# Editing a minibinder against a DUF7736 protein

The target is a DUF7736 domain-containing protein from Enterobacterales.

Target sequence: MKKLTPQQCIILTGFTGILHGEFEWFHEDLEKRLGREVQTSELGYPEFMQACRRLYEEEFNNLMPD

Starting binder: SEERRELRRLIIDNIIEYLREILELVEDPEIEKKIKELKENRDDAKKARKIISEISDYLIEEYGSGESEPEDITAQIKIKFFISLVQ

Predicted starting complex, target first:
């Protein structure tokens, strides 16, 4: 495995807050999970970032299983 | 499995690279400490996940504020995070 897949990048971006891959990948996935449009300005709030982290946490754990 | 180990190491290496980019902009002993902890625990998925969670919490709290001047070093650190892409 030589590089992260788009889905892996999305999961890591949502959990860590560090952009992996393309922003559009994460943004579209986030809107799909929340069932609404997400303004990019919302991502500038730490409380929203912590909510995103919880949203992706299970899938992040599955990327690094025990 | 070897595939799981490869993915874990790839994730960890990618995160360390981003942390080193931050260290090019600011001196932060806590970030240096987290890099060391990740390297020391690359083969322990549970510990690595916990360290990555701690890194995320630290970065959001210390650098995730939306109140910074555009030419500030803090703004440059935010460019390394997707938060700065939405200022």
């Amino acid at each position: 495995m030589k590089k992260l897949t788009p889905q892996q990048c999305i999961i890591l971006t949502g959990f860590t807050g560090i952009l992996h891959g393309e922003f559009e990948w994460f943004h579209e996935d986030l809107e799909k999970r929340l069932g609404r449009e997400v303004q990019t300005s919302e991502l500038g709030y730490p409380e929203f970032m912590q909510a995103c982290r919880r949203l992706y946490e299970e899938e992040f754990n599955n990327l690094m299983p025990d | 499995s070897e595939e799981r180990r490869e993915l874990r190491r790839l994730i960890i290496d990618n995160i360390i690279e981003y942390l080193r980019e931050i260290l090019e902009l600011v001196e932060d002993p806590e970030i240096e400490k987290k890099i060391k902890e990740l390297k020391e625990n690359r083969d322990d998925a549970k510990k690595a996940r916990k360290i990555i969670s701690e890194i995320s919490d630290y970065l959001i709290e210390e650098y995730g504020s939306g109140e910074s001047e555009p030419e500030d070093i803090t703004a440059q650190i935010k460019i390394k995070f997707f938060i700065s892409l939405v200022q």

Every structure here, and every gain, loss or tie, is a computational estimate rather than a measurement.

## Step 1: Positions 10, 57 and 80

Changing the binder's Leu10 to Phe, Asp57 to Arg and Lys80 to Gln gives a design that scores far below the start. No reliable placement emerges for it, so only the old contacts offer clues. Leu10, in helix 1, rests against target Lys3 and Leu4, while loop residue Lys80 is peripheral. Asp57, in helix 3, hydrogen-bonds to target Gln50 and forms a salt bridge with target Arg53, which an incoming arginine could repel.

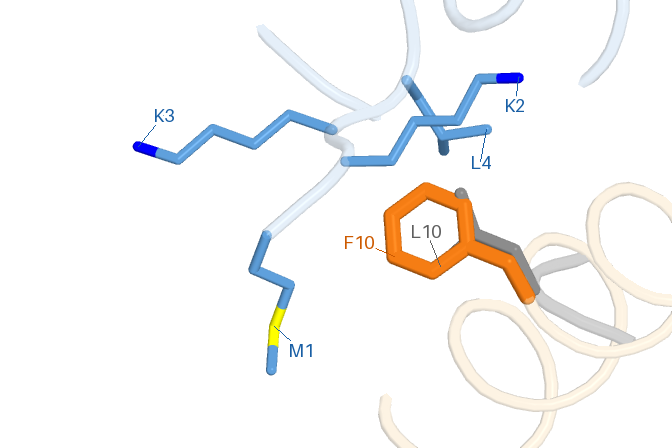
Binder Leu10 (gray) to Phe (orange), with target Met1, Lys2, Lys3 and Leu4 in blue. Here and below, any dashes link polar atoms that lie close in one sampled model; the text goes by what most predictions agree on, which may be fewer bonds.

## Step 2: Positions 18, 48 and 52

With Tyr18 to Arg, Ala48 to Ser and Ile52 to Met, the binder scores below the start, which remains the current lead. In helix 1, Tyr18 lies against target Ile18 and His20 and hydrogen-bonds to the target's Leu19 backbone; arginine keeps only Ile18. In helix 3, Met52 retains target Phe60 and Met64 but loses Phe15, and position 48 stays marginal. The whole binder shifts, perhaps because flexible chains locate it less precisely than a ring and a branched side chain.

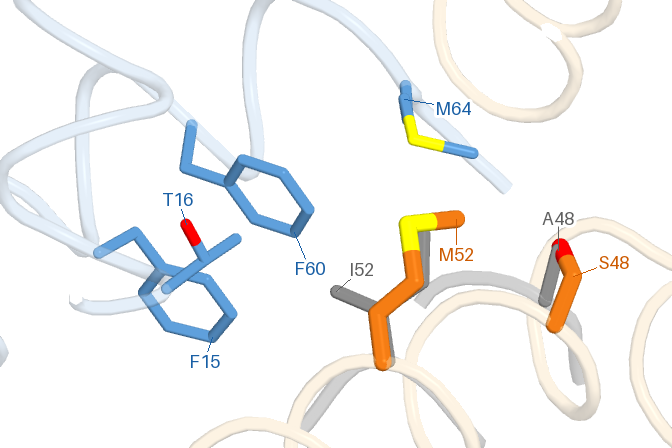
Ile52 to Met and Ala48 to Ser, with target Phe15, Thr16, Phe60 and Met64.

## Step 3: Positions 14, 56, 64 and 81

The edits are Asn14 to His, Ser56 to Gly, Gly64 to Ala and Phe81 to Pro. The result scores above the current lead, and all four are carried forward.

In helix 1, position 14 trades a hydrogen bond to target His20 for one to the Lys2 backbone, and its new ring meets target Met1 and Leu4. Binder Glu17 also reaches Met1, and binder Glu61 bonds to target Gln50. These gains may outweigh the losses: Gly56 gives up helix 3's hydrogen bonds to the target backbone at Phe15 and Thr16, and loop residue Pro81 touches target Gly17 instead of Ile18. Ala64 remains peripheral. No single edit can be credited.

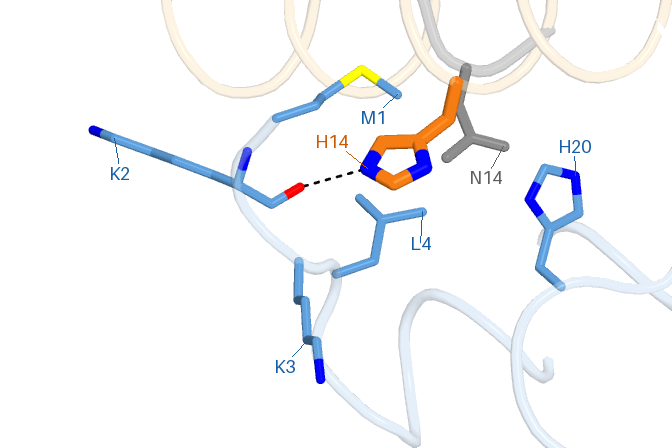
Asn14 to His, with target Met1 through Leu4 and His20.

## Step 4: Positions 12, 55 and 70

Ile12 to Val, Ile55 to Glu and Pro70 to Val together score far below the current lead. One carbon shorter, Val12 in helix 1 only grazes target Met64, and binder His14 and Glu17 lose contacts at the target's N terminus. Glu55 replaces a helix 3 side chain that merely brushed target Ile18, and loop position 70 has no lasting partner either way. Any harm from those two might act through the binder's own fold.

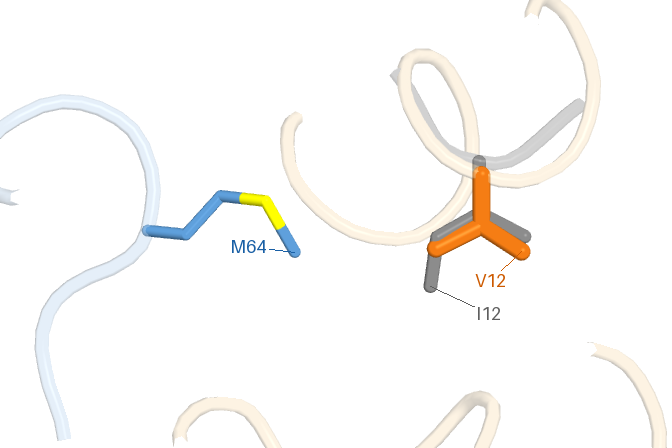
Ile12 to Val, with target Met64.

## Step 5: Positions 11, 17, 19 and 81

This step combines Ile11 to Val, Glu17 to Asp, Leu19 to Met and Pro81 to Glu. It scores far below the current lead, and its bound arrangement is uncertain. Ile11 had nestled among target Leu12, Leu63 and Met64, a hydrophobic patch that valine may fill less well. Glu17 had touched target Met1, Pro81 had met target Gly17, and binder Leu19 had hardly reached the target. Any of the four could contribute.

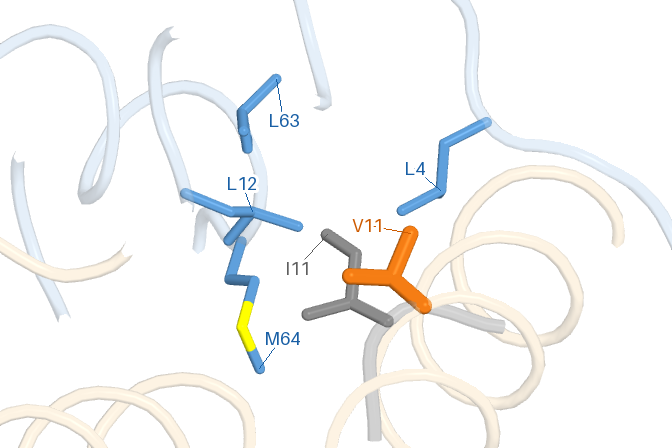
Ile11 to Val, with the variant laid onto the earlier design's pose beside target Leu4, Leu12, Leu63 and Met64.

## Step 6: Positions 18, 49, 61 and 70

After Tyr18 to Phe, Arg49 to Phe, Glu61 to Asp and Pro70 to Thr, the design scores far below the current lead. The complex cannot be modelled with confidence. In the lead, Arg49 of helix 3 lies along target Phe60, Asn61 and Met64, bonds to the Met64 backbone and pairs with Asp66. Phenylalanine can make neither polar link, a plausible cost. The other edits remove Tyr18's hydroxyl, shorten a partner of target Gln50 and alter a loop position away from the interface.

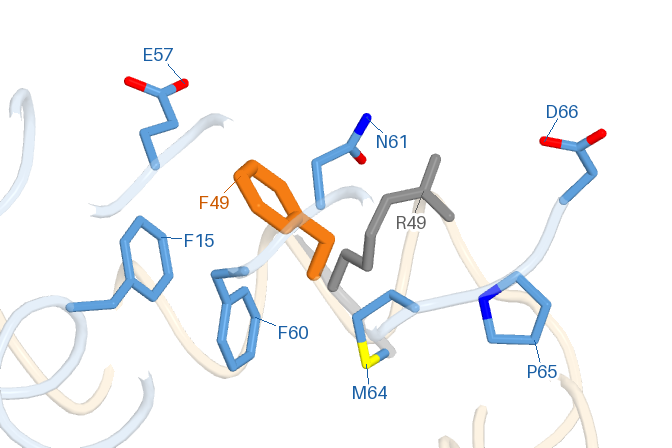
Arg49 to Phe, with target residues including Phe60, Asn61, Met64 and Asp66.

## Step 7: Positions 17, 19 and 85

Glu17 to Asp, Leu19 to Asn and Leu85 to Pro leave the binder scoring far below the current lead. Asp17 no longer reaches target Met1, and binder His14 loses its bond to target Lys2. Position 19 still skims target Ile18, and loop position 85 stays out of contact. These modest changes hardly explain so large a fall; replacing two leucines may weaken the binder's internal packing.

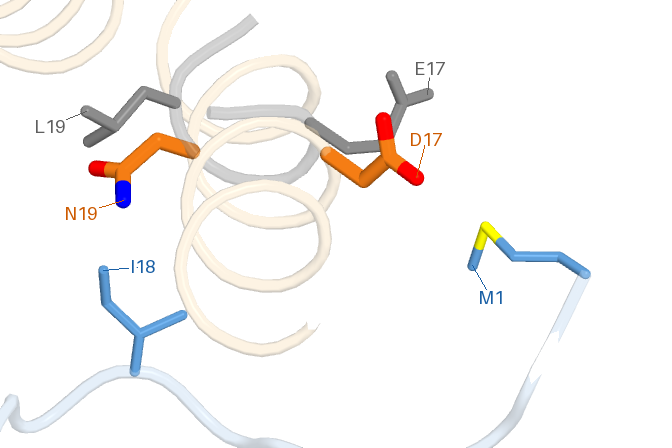
Binder Glu17 to Asp and Leu19 to Asn, with target Met1 and Ile18.

## Step 8: Positions 18, 80 and 81

Tyr18 to His, Lys80 to Val and Pro81 to Val together score above the current lead, and all three are kept. His18 preserves ring packing against target Ile18 and His20, although tyrosine's backbone hydrogen bond is gone. Where Lys80 had no lasting contact, Val80 settles on target Ile18 and Leu19. Val81 only brushes target Gly17 and Leu43, while binder Ala64 now meets target Pro46. Added nonpolar contact from the loops may help, but the edits are not separated.

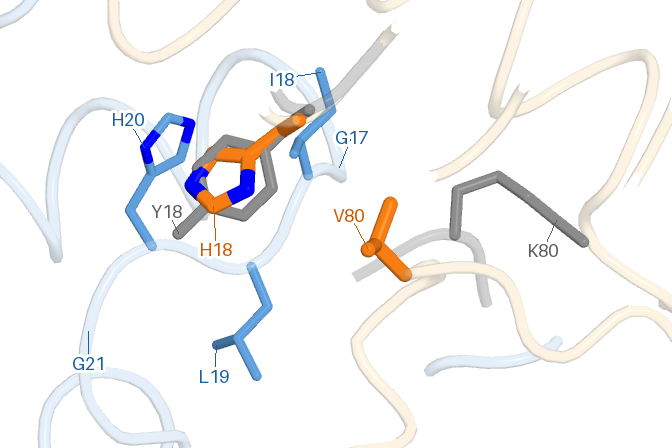
Tyr18 to His and Lys80 to Val, with target Gly17 through Gly21.

## Step 9: Positions 78, 80 and 83

Three loop edits, Lys78 to His, Val80 to Ala and Ile83 to Phe, score about level with the current lead and are not adopted. Neither His78 nor Phe83 holds a target contact. Ala80 largely withdraws from target Ile18 and Leu19, which suggests that valine's packing there is dispensable.

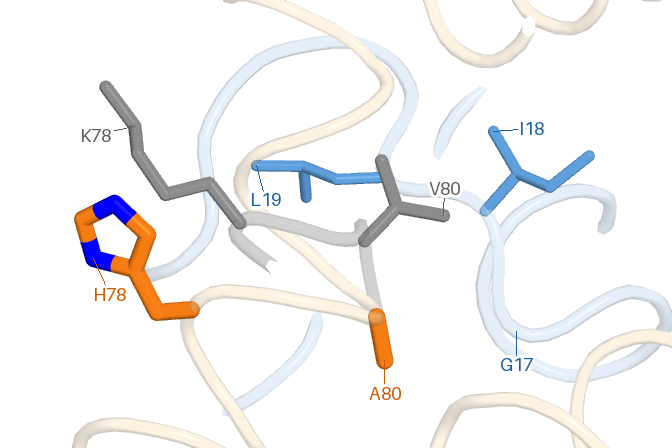
Val80 to Ala and Lys78 to His, with target Gly17, Ile18 and Leu19.

## Step 10: Positions 14, 53, 64 and 82

The edits His14 to Ser, Ser53 to Asp, Ala64 to Val and Phe82 to Gly roughly tie with the current lead, which stands. Ser14 leaves the target's N terminus to bond with His20, and Gly82 surrenders loop packing on target Leu43 and Met49. In return, Asp53 in helix 3 forms a salt bridge with target Arg53, and Val64 covers target Gly44, Tyr45 and Pro46. Gains and losses may cancel. In this combination, neither His14 nor Phe82 is essential.

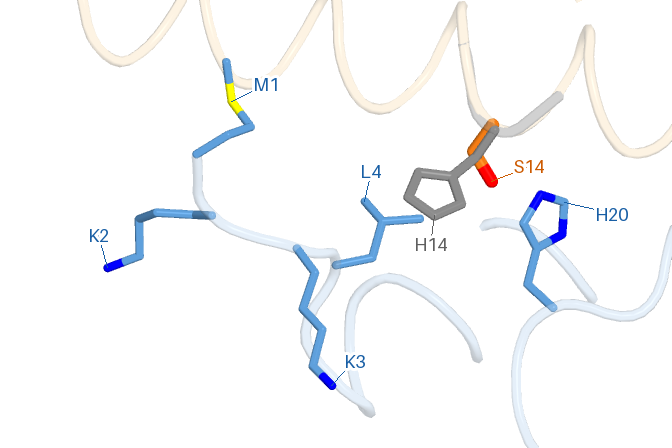
His14 to Ser, with target Met1 through Leu4 and His20.

## Step 11: Positions 48, 57 and 64

Ala48 to Leu, Asp57 to Asn and Ala64 to Gly make little difference, and the current lead is retained. Leu48 gains packing on target Met64 as Gly64 loosens from target Pro46. Asn57 keeps the hydrogen bond to target Gln50, so a neutral polar group appears sufficient here.

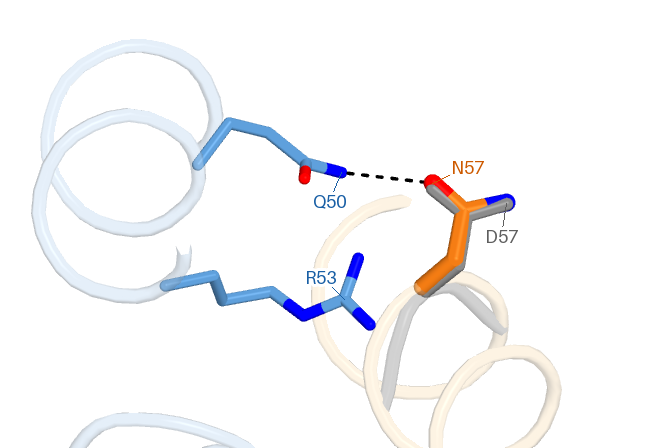
Asp57 to Asn, with target Gln50 and Arg53.

## Step 12: Positions 55, 61, 64 and 83

A variant carrying Ile55 to Leu, Glu61 to Asp, Ala64 to Leu and Ile83 to Leu scores on a par with the current lead and is set aside. The shorter Asp61 still bonds to target Gln50, while Leu55 is out of contact. Leu64 spreads over target Gly44, Pro46 and Met49, and Leu83 reaches target Leu43, but binder Val80 slips off target Leu19. The extra hydrophobic packing brings no net benefit.

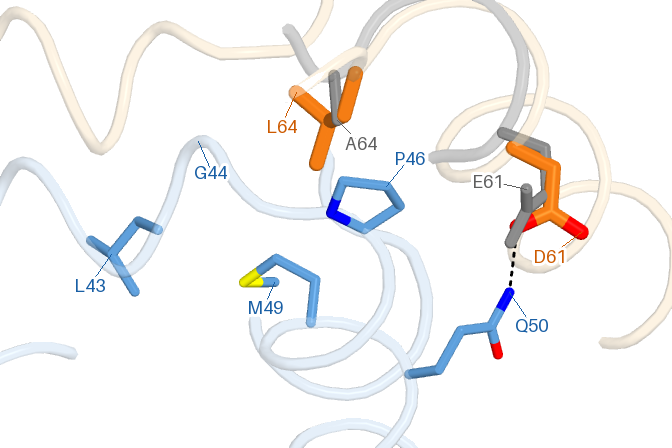
Ala64 to Leu and Glu61 to Asp, with target Leu43, Gly44, Pro46, Met49 and Gln50.

## Step 13: Positions 12, 13 and 49

With Ile12 to Gly, Asp13 to Asn and Arg49 to Ala, the design scores far below the current lead. Gly12 abandons target Met64 and may destabilize helix 1, while Asn13 loses only a glancing touch on target Met1. Ala49 still meets target Phe60 and Met64 but lacks the backbone hydrogen bond and the Asp66 salt bridge. Binder His14 and Glu17 also lose N-terminal contacts. Positions 12 and 49 each figure in an earlier large drop, pointing to the surroundings of Met64 as a likely anchor.

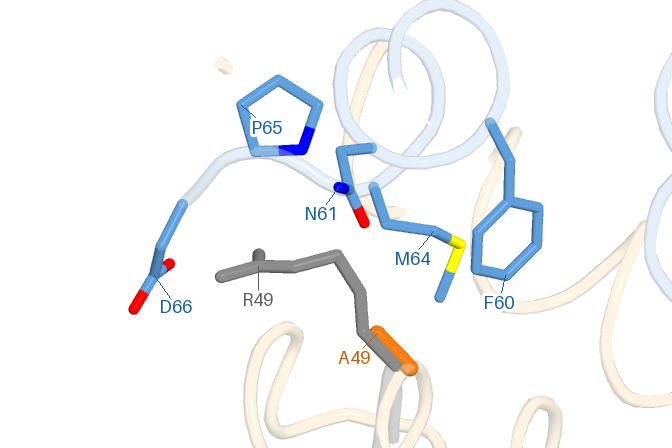
Arg49 to Ala, with target Phe60, Asn61, Met64, Pro65 and Asp66.

## Step 14: Positions 66, 81 and 84

The loop edits Gly66 to Gln, Val81 to Tyr and Ser84 to Leu score about even with the current lead and are not kept. Gln66 adds a backbone-to-backbone hydrogen bond with target Gly44 and leans on Tyr45. Tyr81 and Leu84 lose their predecessors' faint contacts, so their bulk apparently goes unused.

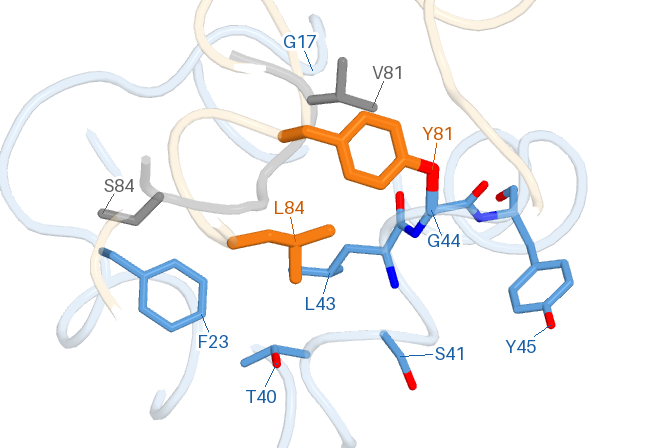
Val81 to Tyr and Ser84 to Leu, with target residues including Gly17, Phe23, Thr40 and Leu43.

## Step 15: Positions 45, 53 and 82

Combining Ala45 to Leu, Ser53 to Asp and Phe82 to Ile yields a binder that scores below the current lead. Helix 3 gains contacts: Leu45 lies against target Met64, Pro65 and Asp66, and Asp53 pairs with target Arg53 and Arg54. Ile82, however, loses target Leu43 and Met49. Step 10 tolerates that loss, possibly because Val64 compensates nearby, but the contacts do not settle the cause.

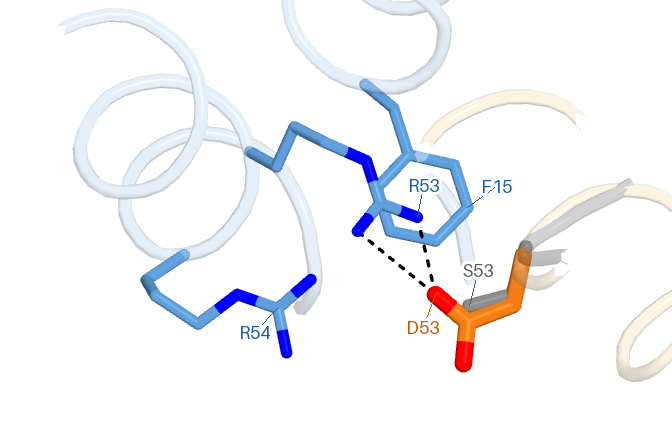
Binder Ser53 to Asp, with target Phe15, Arg53 and Arg54.

## Step 16: Positions 10, 17, 53 and 65

Leu10 to Tyr, Glu17 to Tyr, Ser53 to Gln and Ser65 to Asn score far below the current lead. Tyr10 spans target Met1 through Leu4 and bonds to their backbone, but binder residues 14 and 17 lose hold of Met1, as though displaced. Gln53 drops serine's side-chain bond to target Arg53, Asn65 loses the loop's backbone bond to target Gly44, and binder Glu61 releases target Gln50. A local gain seems outweighed by scattered losses.

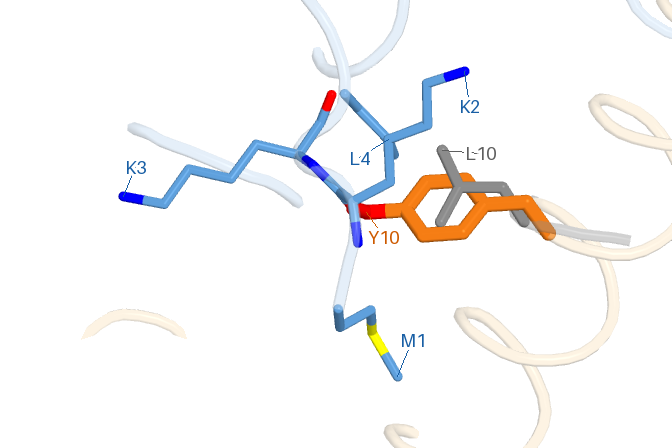
Leu10 to Tyr, with target Met1, Lys2, Lys3 and Leu4.

## The resulting design

The best design comes from step 8. It scores far above the start, and its interface is predicted with confidence. It carries Asn14 to His, Tyr18 to His, Ser56 to Gly, Gly64 to Ala, Lys80 to Val and Phe81 to Val, the last by way of proline.

Final binder: SEERRELRRLIIDHIIEHLREILELVEDPEIEKKIKELKENRDDAKKARKIISEIGDYLIEEYASGESEPEDITAQIKIVVFISLVQ

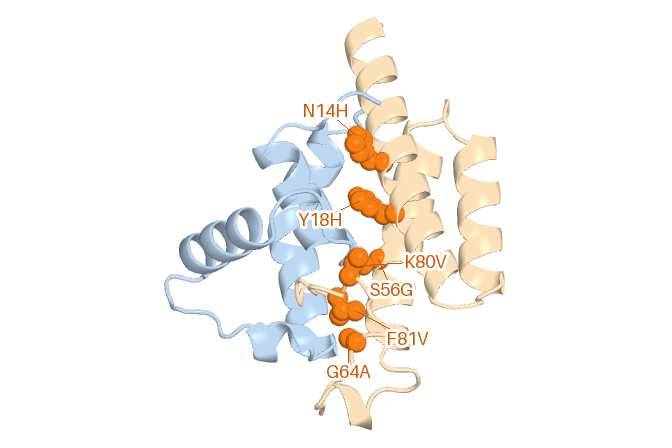
The final complex, with the target pale blue, the binder pale orange and side chains that differ from the start as orange spheres.

## What this target wants

Because every step changes several residues, these preferences are inferences. The predictions favor a hydrophobic center, with binder Ile11, Ile12 and Ile52 covering target Leu12, Phe15, Phe60, Leu63 and Met64, flanked by binder Arg49 pairing with target Asp66. Binder Leu59 and Ile60 extend the nonpolar surface to target Ile18, Pro46 and Met49.

Around that center, the favored designs place a polar ring at binder position 18 against target Ile18 and His20, a hydrogen-bonding residue at 14, serine or aspartate at 53 facing target Arg53, and polar partners for target Gln50 at 57 and 61. Loop positions 64, 80 and 83 accept various nonpolar side chains, with no clear reward for extra bulk.

The predictions disfavor combinations that shrink binder Ile11 or Ile12, replace binder Glu17, Leu19 or Arg49, put an aromatic ring at 10, or introduce arginine at 18 or 57. They favor preserving the central packing and its polar links over simply adding contacts.